Binder edits against a GNAT family N-acetyltransferase

The target is a GNAT family N-acetyltransferase from Actinomycetes.

Target sequence: MTNGDQNNDGHGSTVVDAPDHNRYEIHVDGQRAGFAAYIDADNQRIFHHTVVDDQYSGRGLAGELVTAALSRTRDAGKRIVPVCSYVAKFVEKHHEFDDVVDPVTPAALEIAGAENK

Starting minibinder sequence: SLEERRRELLVNYFSFILGDVDPEVLSDNKEEERRIVEELVRRFLSSQNSAWEYLKELVVKFYGDEGGENSILMKTVKAYHEYVKMKFAALQ

Computed backbone of the complex, before any changes:
Amino acid sequence: MTNGDQNNDGHGSTVVDAPDHNRYEIHVDGQRAGFAAYIDADNQRIFHHTVVDDQYSGRGLAGELVTAALSRTRDAGKRIVPVCSYVAKFVEKHHEFDDVVDPVTPAALEIAGAENK
Amino acid sequence: SLEERRRELLVNYFSFILGDVDPEVLSDNKEEERRIVEELVRRFLSSQNSAWEYLKELVVKFYGDEGGENSILMKTVKAYHEYVKMKFAALQ
């Protein structure tokens, strides 16, 4: 039984797919508390930016967000490119994704840089 | 000018890397981010290895040194640095 994921402040958090914005969002009480942004290229989902708003920090929301984002990416049959340093650190600690993580390449960085412009 | 384009490329790219390294801390401290980016640019123009050493120090500062240089995180940051070197060289 995992203790930390189920004992939040009683309102619970929800991870929402936001494909029109190329991201996964985490919501608390109807408010967007953070997001994990991506770009799809071929069969790869390139995660390039992860944000949790300051007022929600320290609640484990970034971990919940990324867990859901990566699980749904794998379930969709896509591979994970961890351009975002948070996601890179996350997959290093969470080995269930090892077989679908691709290395970061110059091509992936070019794609991620173009989106940020 | 070529010098201006090179500097702009470095500023843009190091700003991107830095924002990715610490998604929760630097969002509200734009002046600190600017100072770090300008130092990375200064080091890169002087010695690309000096910029790399500083970038490694920043990663350790924000994320610790878990996994060392074989970690996925450090390999990602190294890929960023090699990408910057490639783009800088292409500008001539």

Every structure and binding effect described here is computed rather than measured.

Binder residue I72, in helix 4, touches target A88 and V91 and hydrogen-bonds through its backbone to target E92. Is predicted binding better after I72R, or not? It is worse, and the starting design remains the current lead. The variant cannot be placed reliably on the target. A charged arginine probably suits this nonpolar patch poorly.

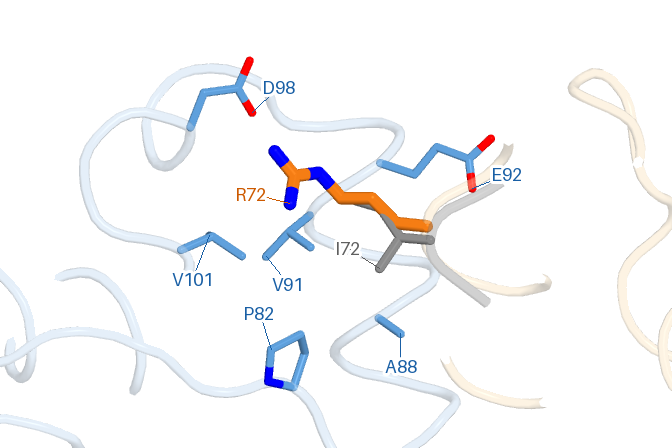
I72R is shown with the old side chain in gray, the new one in orange and target residues, including A88, V91 and E92, in blue. The close-ups each come from a single predicted structure, whose polar contacts are dashed; the text counts only contacts that most of the models share.

Is I72L, a milder edit beside the same target A88 and V91, likely to harm binding? Yes, it is likely harmful, and I72 stays. Again no dependable binding position emerges. Leucine matches isoleucine in size and greasiness, so the branching of the side chain may matter.

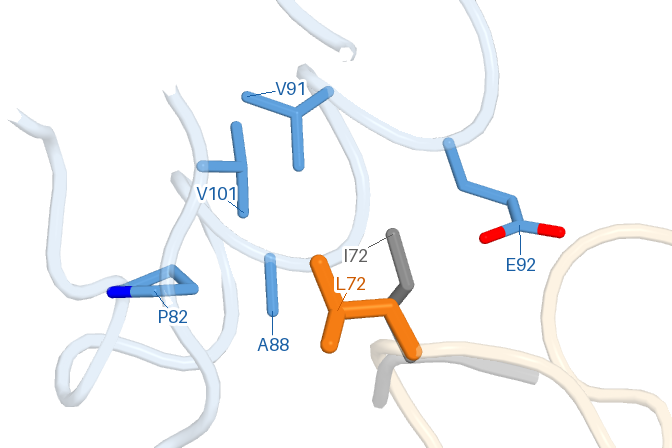
I72L appears with target P82, A88, V91 and E92.

Binder Y13, in helix 1, makes no lasting target contact. Is the interaction likely to be reinforced by Y13L? Yes, it is likely reinforced, and this variant becomes the current lead. L13 also lacks a regular partner, but binder F16 now reaches target H49 and binder L73 reaches target K89. The effect may be indirect, through how the helices settle.

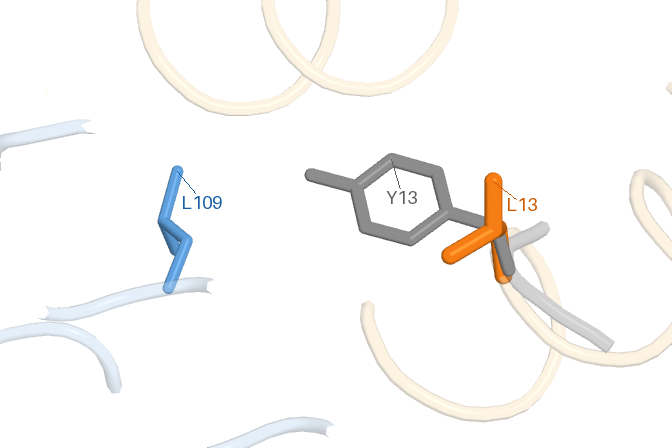
Y13L is shown with target L109.

In helix 4, binder Y83 rests against target P106, L109 and E110 and hydrogen-bonds to E110. Does Y83F give tighter, looser or the same predicted binding? About the same, and the edit is not kept. F83 preserves the packing without the hydrogen bond, while binder E24 gains a bond to the backbone of target G58. The ring seems to matter more than its hydroxyl.

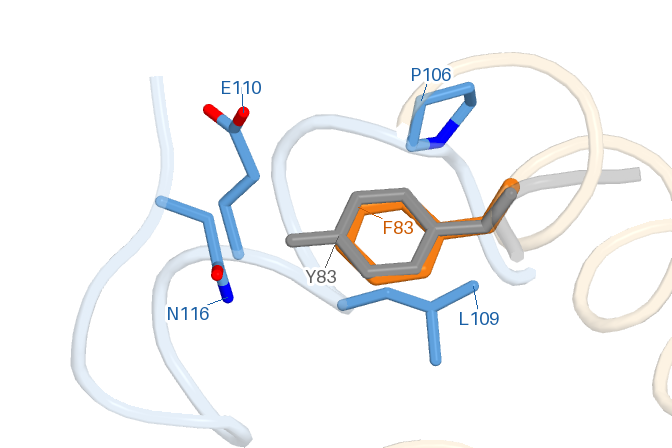
Y83F is drawn with target P106, L109 and E110.

Along helix 4, binder L73 touches target S85 and K89, binder T76 touches target V83 and A88, and binder Y83 meets target P106, L109 and E110. With L73E, T76W and Y83V, would the modelled complex be more or less stable? Far less stable, and all are dropped. No reliable arrangement is found. Added charge, crowding and the lost ring could each contribute, but the trial cannot separate them.

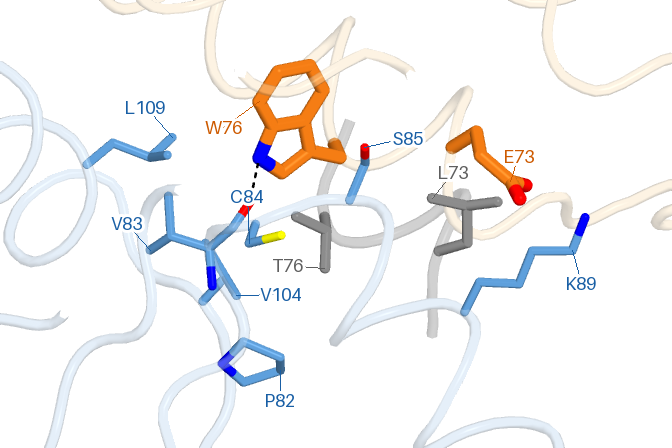
T76W and L73E appear with target V83, S85, K89 and V104.

Binder F16, in helix 1, touches target H49, V83, A112 and N116, while binder I72 and Y83 cover the patches around target V91 and L109, respectively. Are F16W, I72M and Y83E together likely to hurt the interaction? Yes, they likely hurt it greatly, and the current lead stands. The variant's placement is uncertain. Reshaping several nonpolar contacts at once may be too disruptive, though no single edit can be blamed.

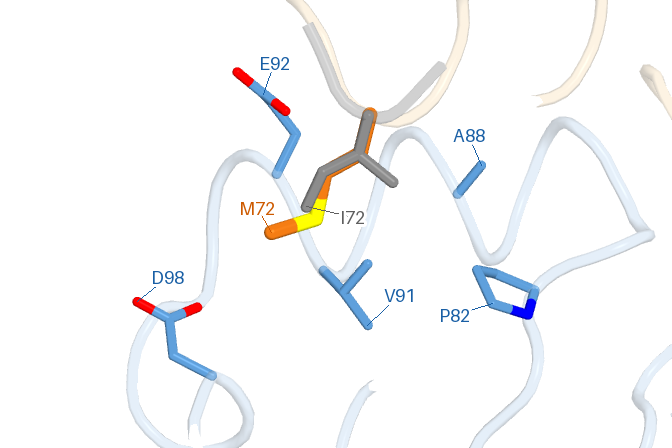
I72M is shown with target A88, V91 and E92, with the variant laid onto the earlier design's pose.

Binder D65, in a loop, only grazes target K89. Is predicted binding better after D65E, or not? It is essentially unchanged, so D65 stays. E65 finds no lasting partner. Binder D20 gains hydrogen bonds to target H49 and Y86, while binder F16 and Y63 lose their packing with target H49 and S85, respectively. A peripheral edit that preserves charge plausibly matters little.

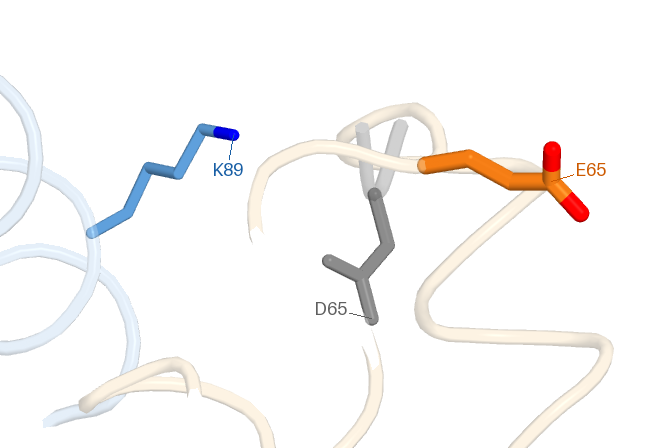
D65E is drawn with target K89.

Binder Y80, in helix 4, leans on target L109. Is Y80H likely to harm binding? No, it is likely very beneficial, and the variant becomes the current lead. H80 keeps the L109 contact and hydrogen-bonds to the backbone of target V83. Binder N12 also engages target E115, and binder L13 reaches target A114. Tyrosine makes that V83 bond in the starting design too, so histidine's advantage may lie in offering it from a smaller ring.

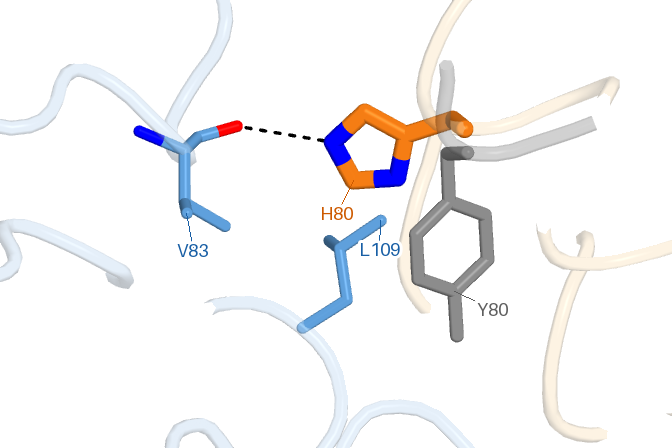
Y80H appears with target V83 and L109.

Binder D20, in helix 1, hydrogen-bonds to target H49 and touches target C84. Is binding predicted to be tighter, looser or the same with D20S? About the same, so the current lead is retained. S20 bonds to the backbone of target H48 and pairs backbone to backbone with target S85. Binder F16 gains target H49, A112 and G113 but loses K117, and binder N12 releases target E115. The gains and losses may cancel.

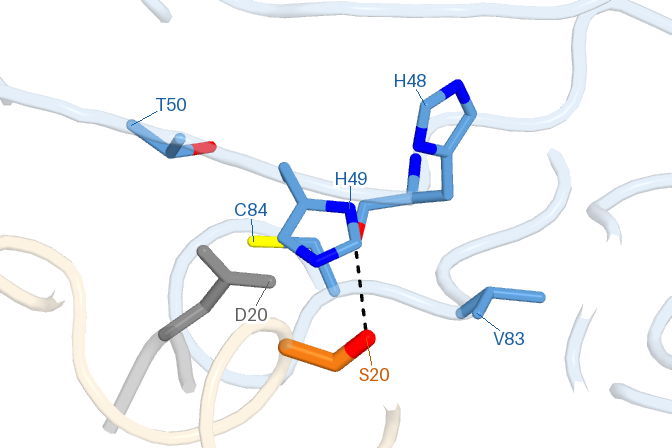
D20S is shown with target H48, H49, V83 and C84.

Binder E66, in a loop, just brushes target E92. If E66R went into the binder, would the modelled complex be more or less stable? Less stable, and E66 stays. R66 lies against E92 but forms no salt bridge despite the opposite charges. Binder N12 loses target E115 and binder F16 loses target K117, which may outweigh the new contact.

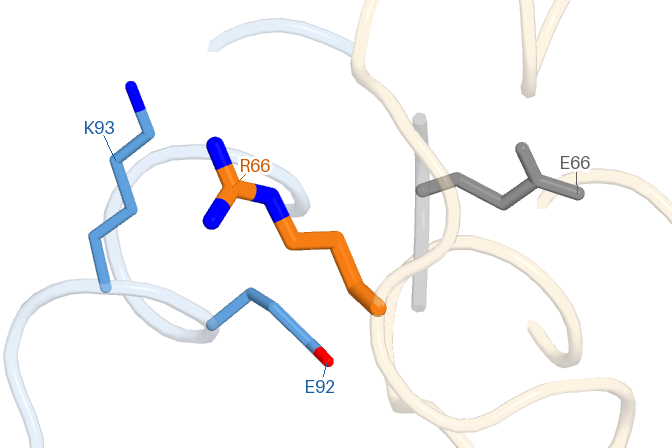
E66R is drawn with target E92 and K93.

Is D20M, replacing the binder aspartate beside target H49 and C84, likely to hurt the interaction? Yes, it likely hurts it badly and is discarded. M20 touches target H49, V83 and C84 and makes a backbone bond with target S85, but the contacts of binder N12 with target E115 and binder F16 with target K117 disappear. Serine tolerates those same losses, which suggests that this site prefers a small side chain able to hydrogen-bond.

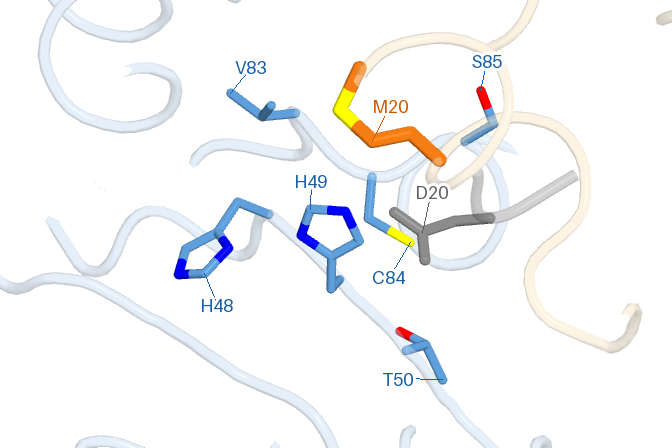
D20M appears with target H49, V83, C84 and S85.

Binder N12, in helix 1, bonds to the backbone of target E115 and touches target E115 and K117. Is predicted binding better after N12Q, or not? It is worse, so N12 stays. Q12 bonds to the backbone of target A114 instead and gives up the packing. The extra methylene probably carries the amide out of position.

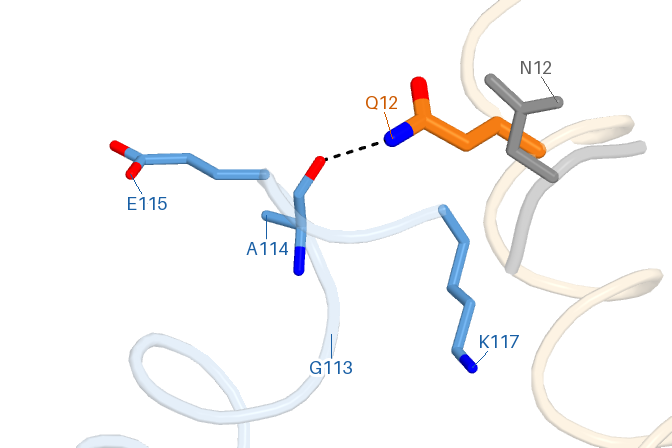
N12Q is shown with target A114, E115 and K117.

Binder F16 now touches target H48, V83, A114 and K117, binder loop residue V25 has no regular partner, and binder I72 meets target A88, V91 and E92. Are F16Y, V25L and I72L likely to harm binding? Yes, they are likely very harmful, and none is kept. Y16 bonds to the backbone of target H48 and touches target H48, H49 and N116. L25 stays unengaged, and L72 touches only target P82. I72L is unfavorable alone in an earlier trial, so it probably contributes.

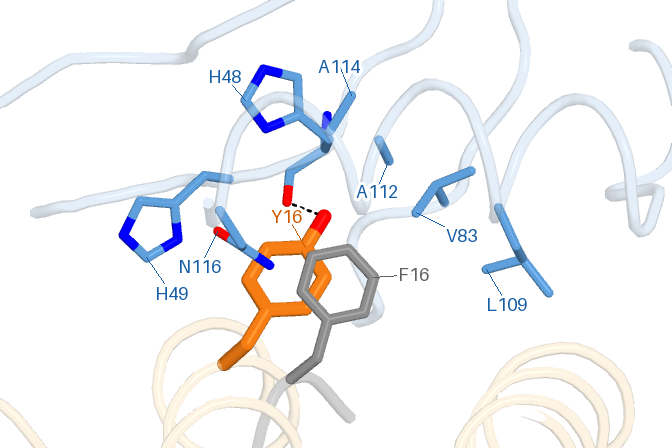
F16Y is drawn with target H48, H49, V83 and N116.

Binder F16 and I72 start from those same contacts, and binder Y83 touches target P106, L109 and A114 while bonding to E110. Do F16R, I72V and Y83R give tighter, looser or the same predicted binding? Far looser, and the current lead stands. R16 hydrogen-bonds to target H48, H49 and N116, V72 keeps target A88 and V91 but loses E92, and R83 keeps target L109 and forms a salt bridge with E110. New polar bonds apparently cannot replace the lost packing, though each edit's share is unknown.

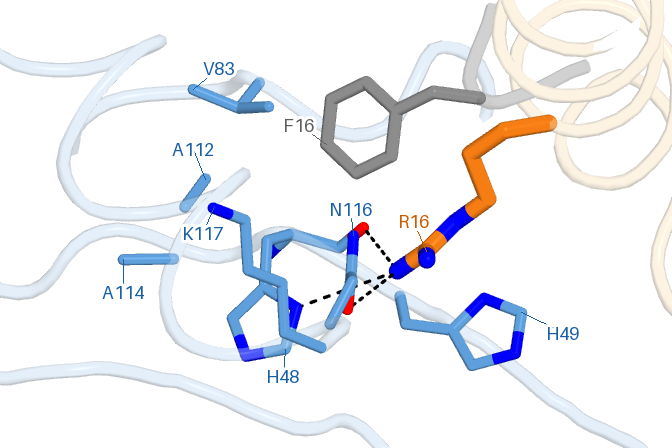
F16R appears with target H48, H49, V83 and N116.

Binder T76, in helix 4, sits against target A88 and V104. With T76E, would the modelled complex be more or less stable? Much less stable, so T76 stays. There is no trustworthy arrangement to inspect, but burying a longer, charged side chain against nonpolar residues is probably costly.

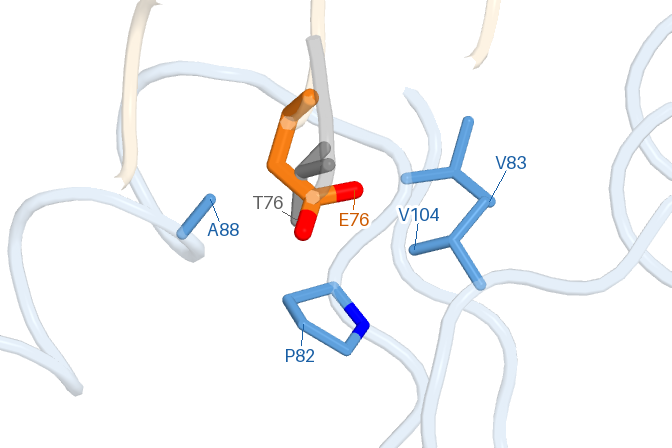
T76E is shown with target P82, V83, A88 and V104.

In the binder, L9 of helix 1 grazes target E115, loop residue L26 has no lasting contact, and M86 of helix 4 touches target P106. Are L9H, L26N and M86W likely to hurt the interaction? Yes, they likely hurt it severely, and all are dropped. H9 and N26 are unengaged, and W86 trades P106 for a faint contact with target E110. Binder N12 and L13 lose target E115 and A114, respectively. Lost packing may explain the result, but no edit is isolated.

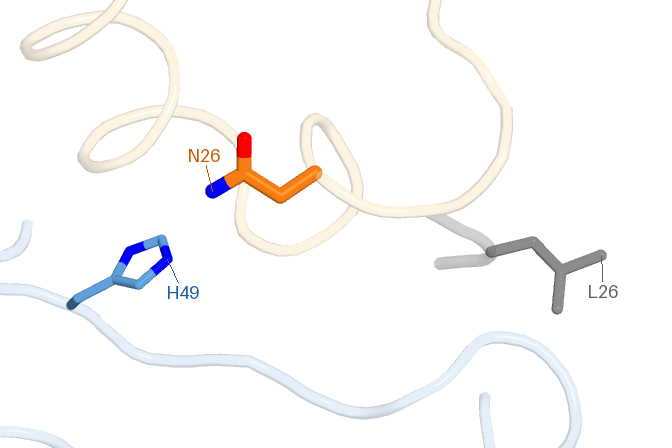
L26N is drawn with target H49, with the old binder laid onto the new pose.

Binder L73 lies against target S85 and K89 and bonds through its backbone to target E92. Is predicted binding better after L73Y, or not? It is far worse, and L73 stays. Y73 adds target A88 but loses the E92 bond, and binder Y63 loses its hydrogen bond to target S85. The larger ring may push its neighbors out of place.

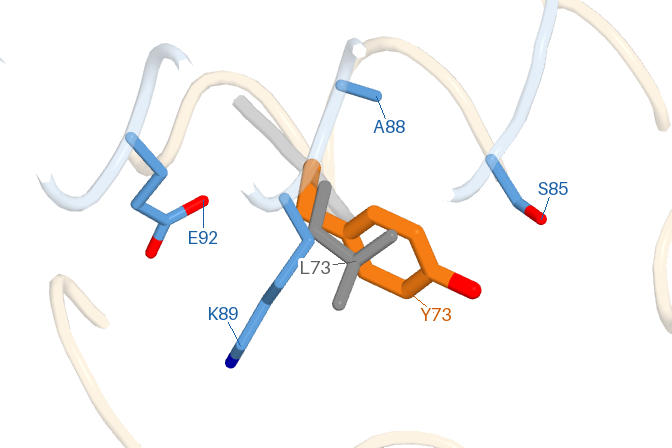
L73Y appears with target S85, A88, K89 and E92.

Binder D20 meets target H49 and C84, while binder loop residues D22 and G67 have no regular partners. Are D20S, D22F and G67Y likely to harm binding? No, they are likely very beneficial, and all enter the current lead. S20 bonds to the backbones of target H48, V83 and S85, Y67 rests against target K89, and F22 makes no lasting contact. Binder F16 gains target H49, A112 and G113, while binder N12 releases target E115. D20S alone is neutral, so the gain presumably needs one or both loop edits, perhaps together with serine.

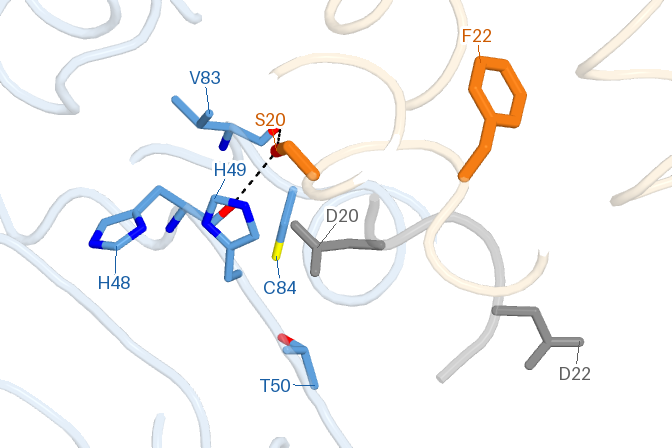
D20S and D22F are shown with target H48, H49, V83 and C84.

Binder S27, in a loop, hydrogen-bonds to target D54. Is the interaction likely to be reinforced by S27P? No, it is likely left much as it is, and S27 stays. Proline has no hydroxyl and finds no lasting partner, which suggests that this bond contributes little.

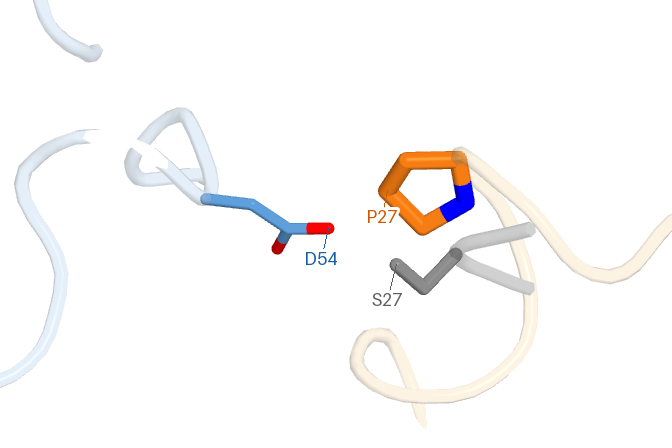
S27P is drawn with target D54.

The best design overall carries Y13L, D20S, D22F, G67Y and Y80H and is predicted to bind far better than the start.

Its sequence is: SLEERRRELLVNLFSFILGSVFPEVLSDNKEEERRIVEELVRRFLSSQNSAWEYLKELVVKFYGDEYGENSILMKTVKAHHEYVKMKFAALQ

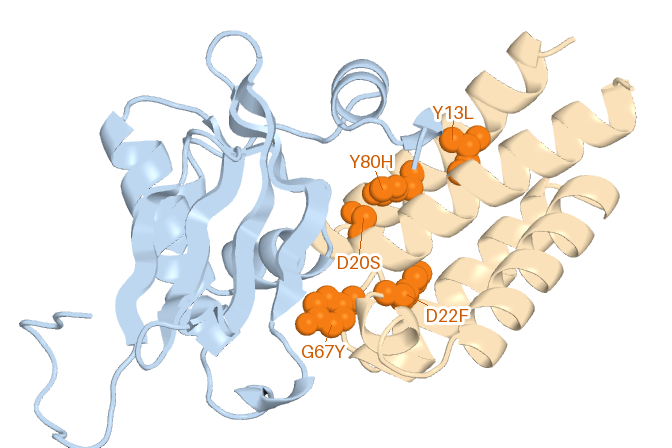
The whole final complex shows the target in pale blue and the binder in pale orange, with side chains that differ from the start as orange spheres.

The predictions favor an interface carried by binder helices 1 and 4. In helix 4, they favor isoleucine at 72 against target A88 and V91, leucine at 73 against target S85 and K89, and a compact threonine at 76 near target V83 and V104. Histidine suits position 80, where it bonds to the backbone of target V83, and an aromatic ring suits 83, over target P106 and L109.

In helix 1, they favor asparagine over glutamine at 12, leucine at 13, phenylalanine at 16 among target H49, V83 and A114, and a small hydrogen-bonding residue at 20. Aromatic residues at binder loop positions 22 and 67 are supported only as a set with S20. The predictions argue against charge at binder 72 or 76, extra bulk at 20 or 73, and arginine at 66, and even the modest step from isoleucine to leucine at 72 is unfavorable.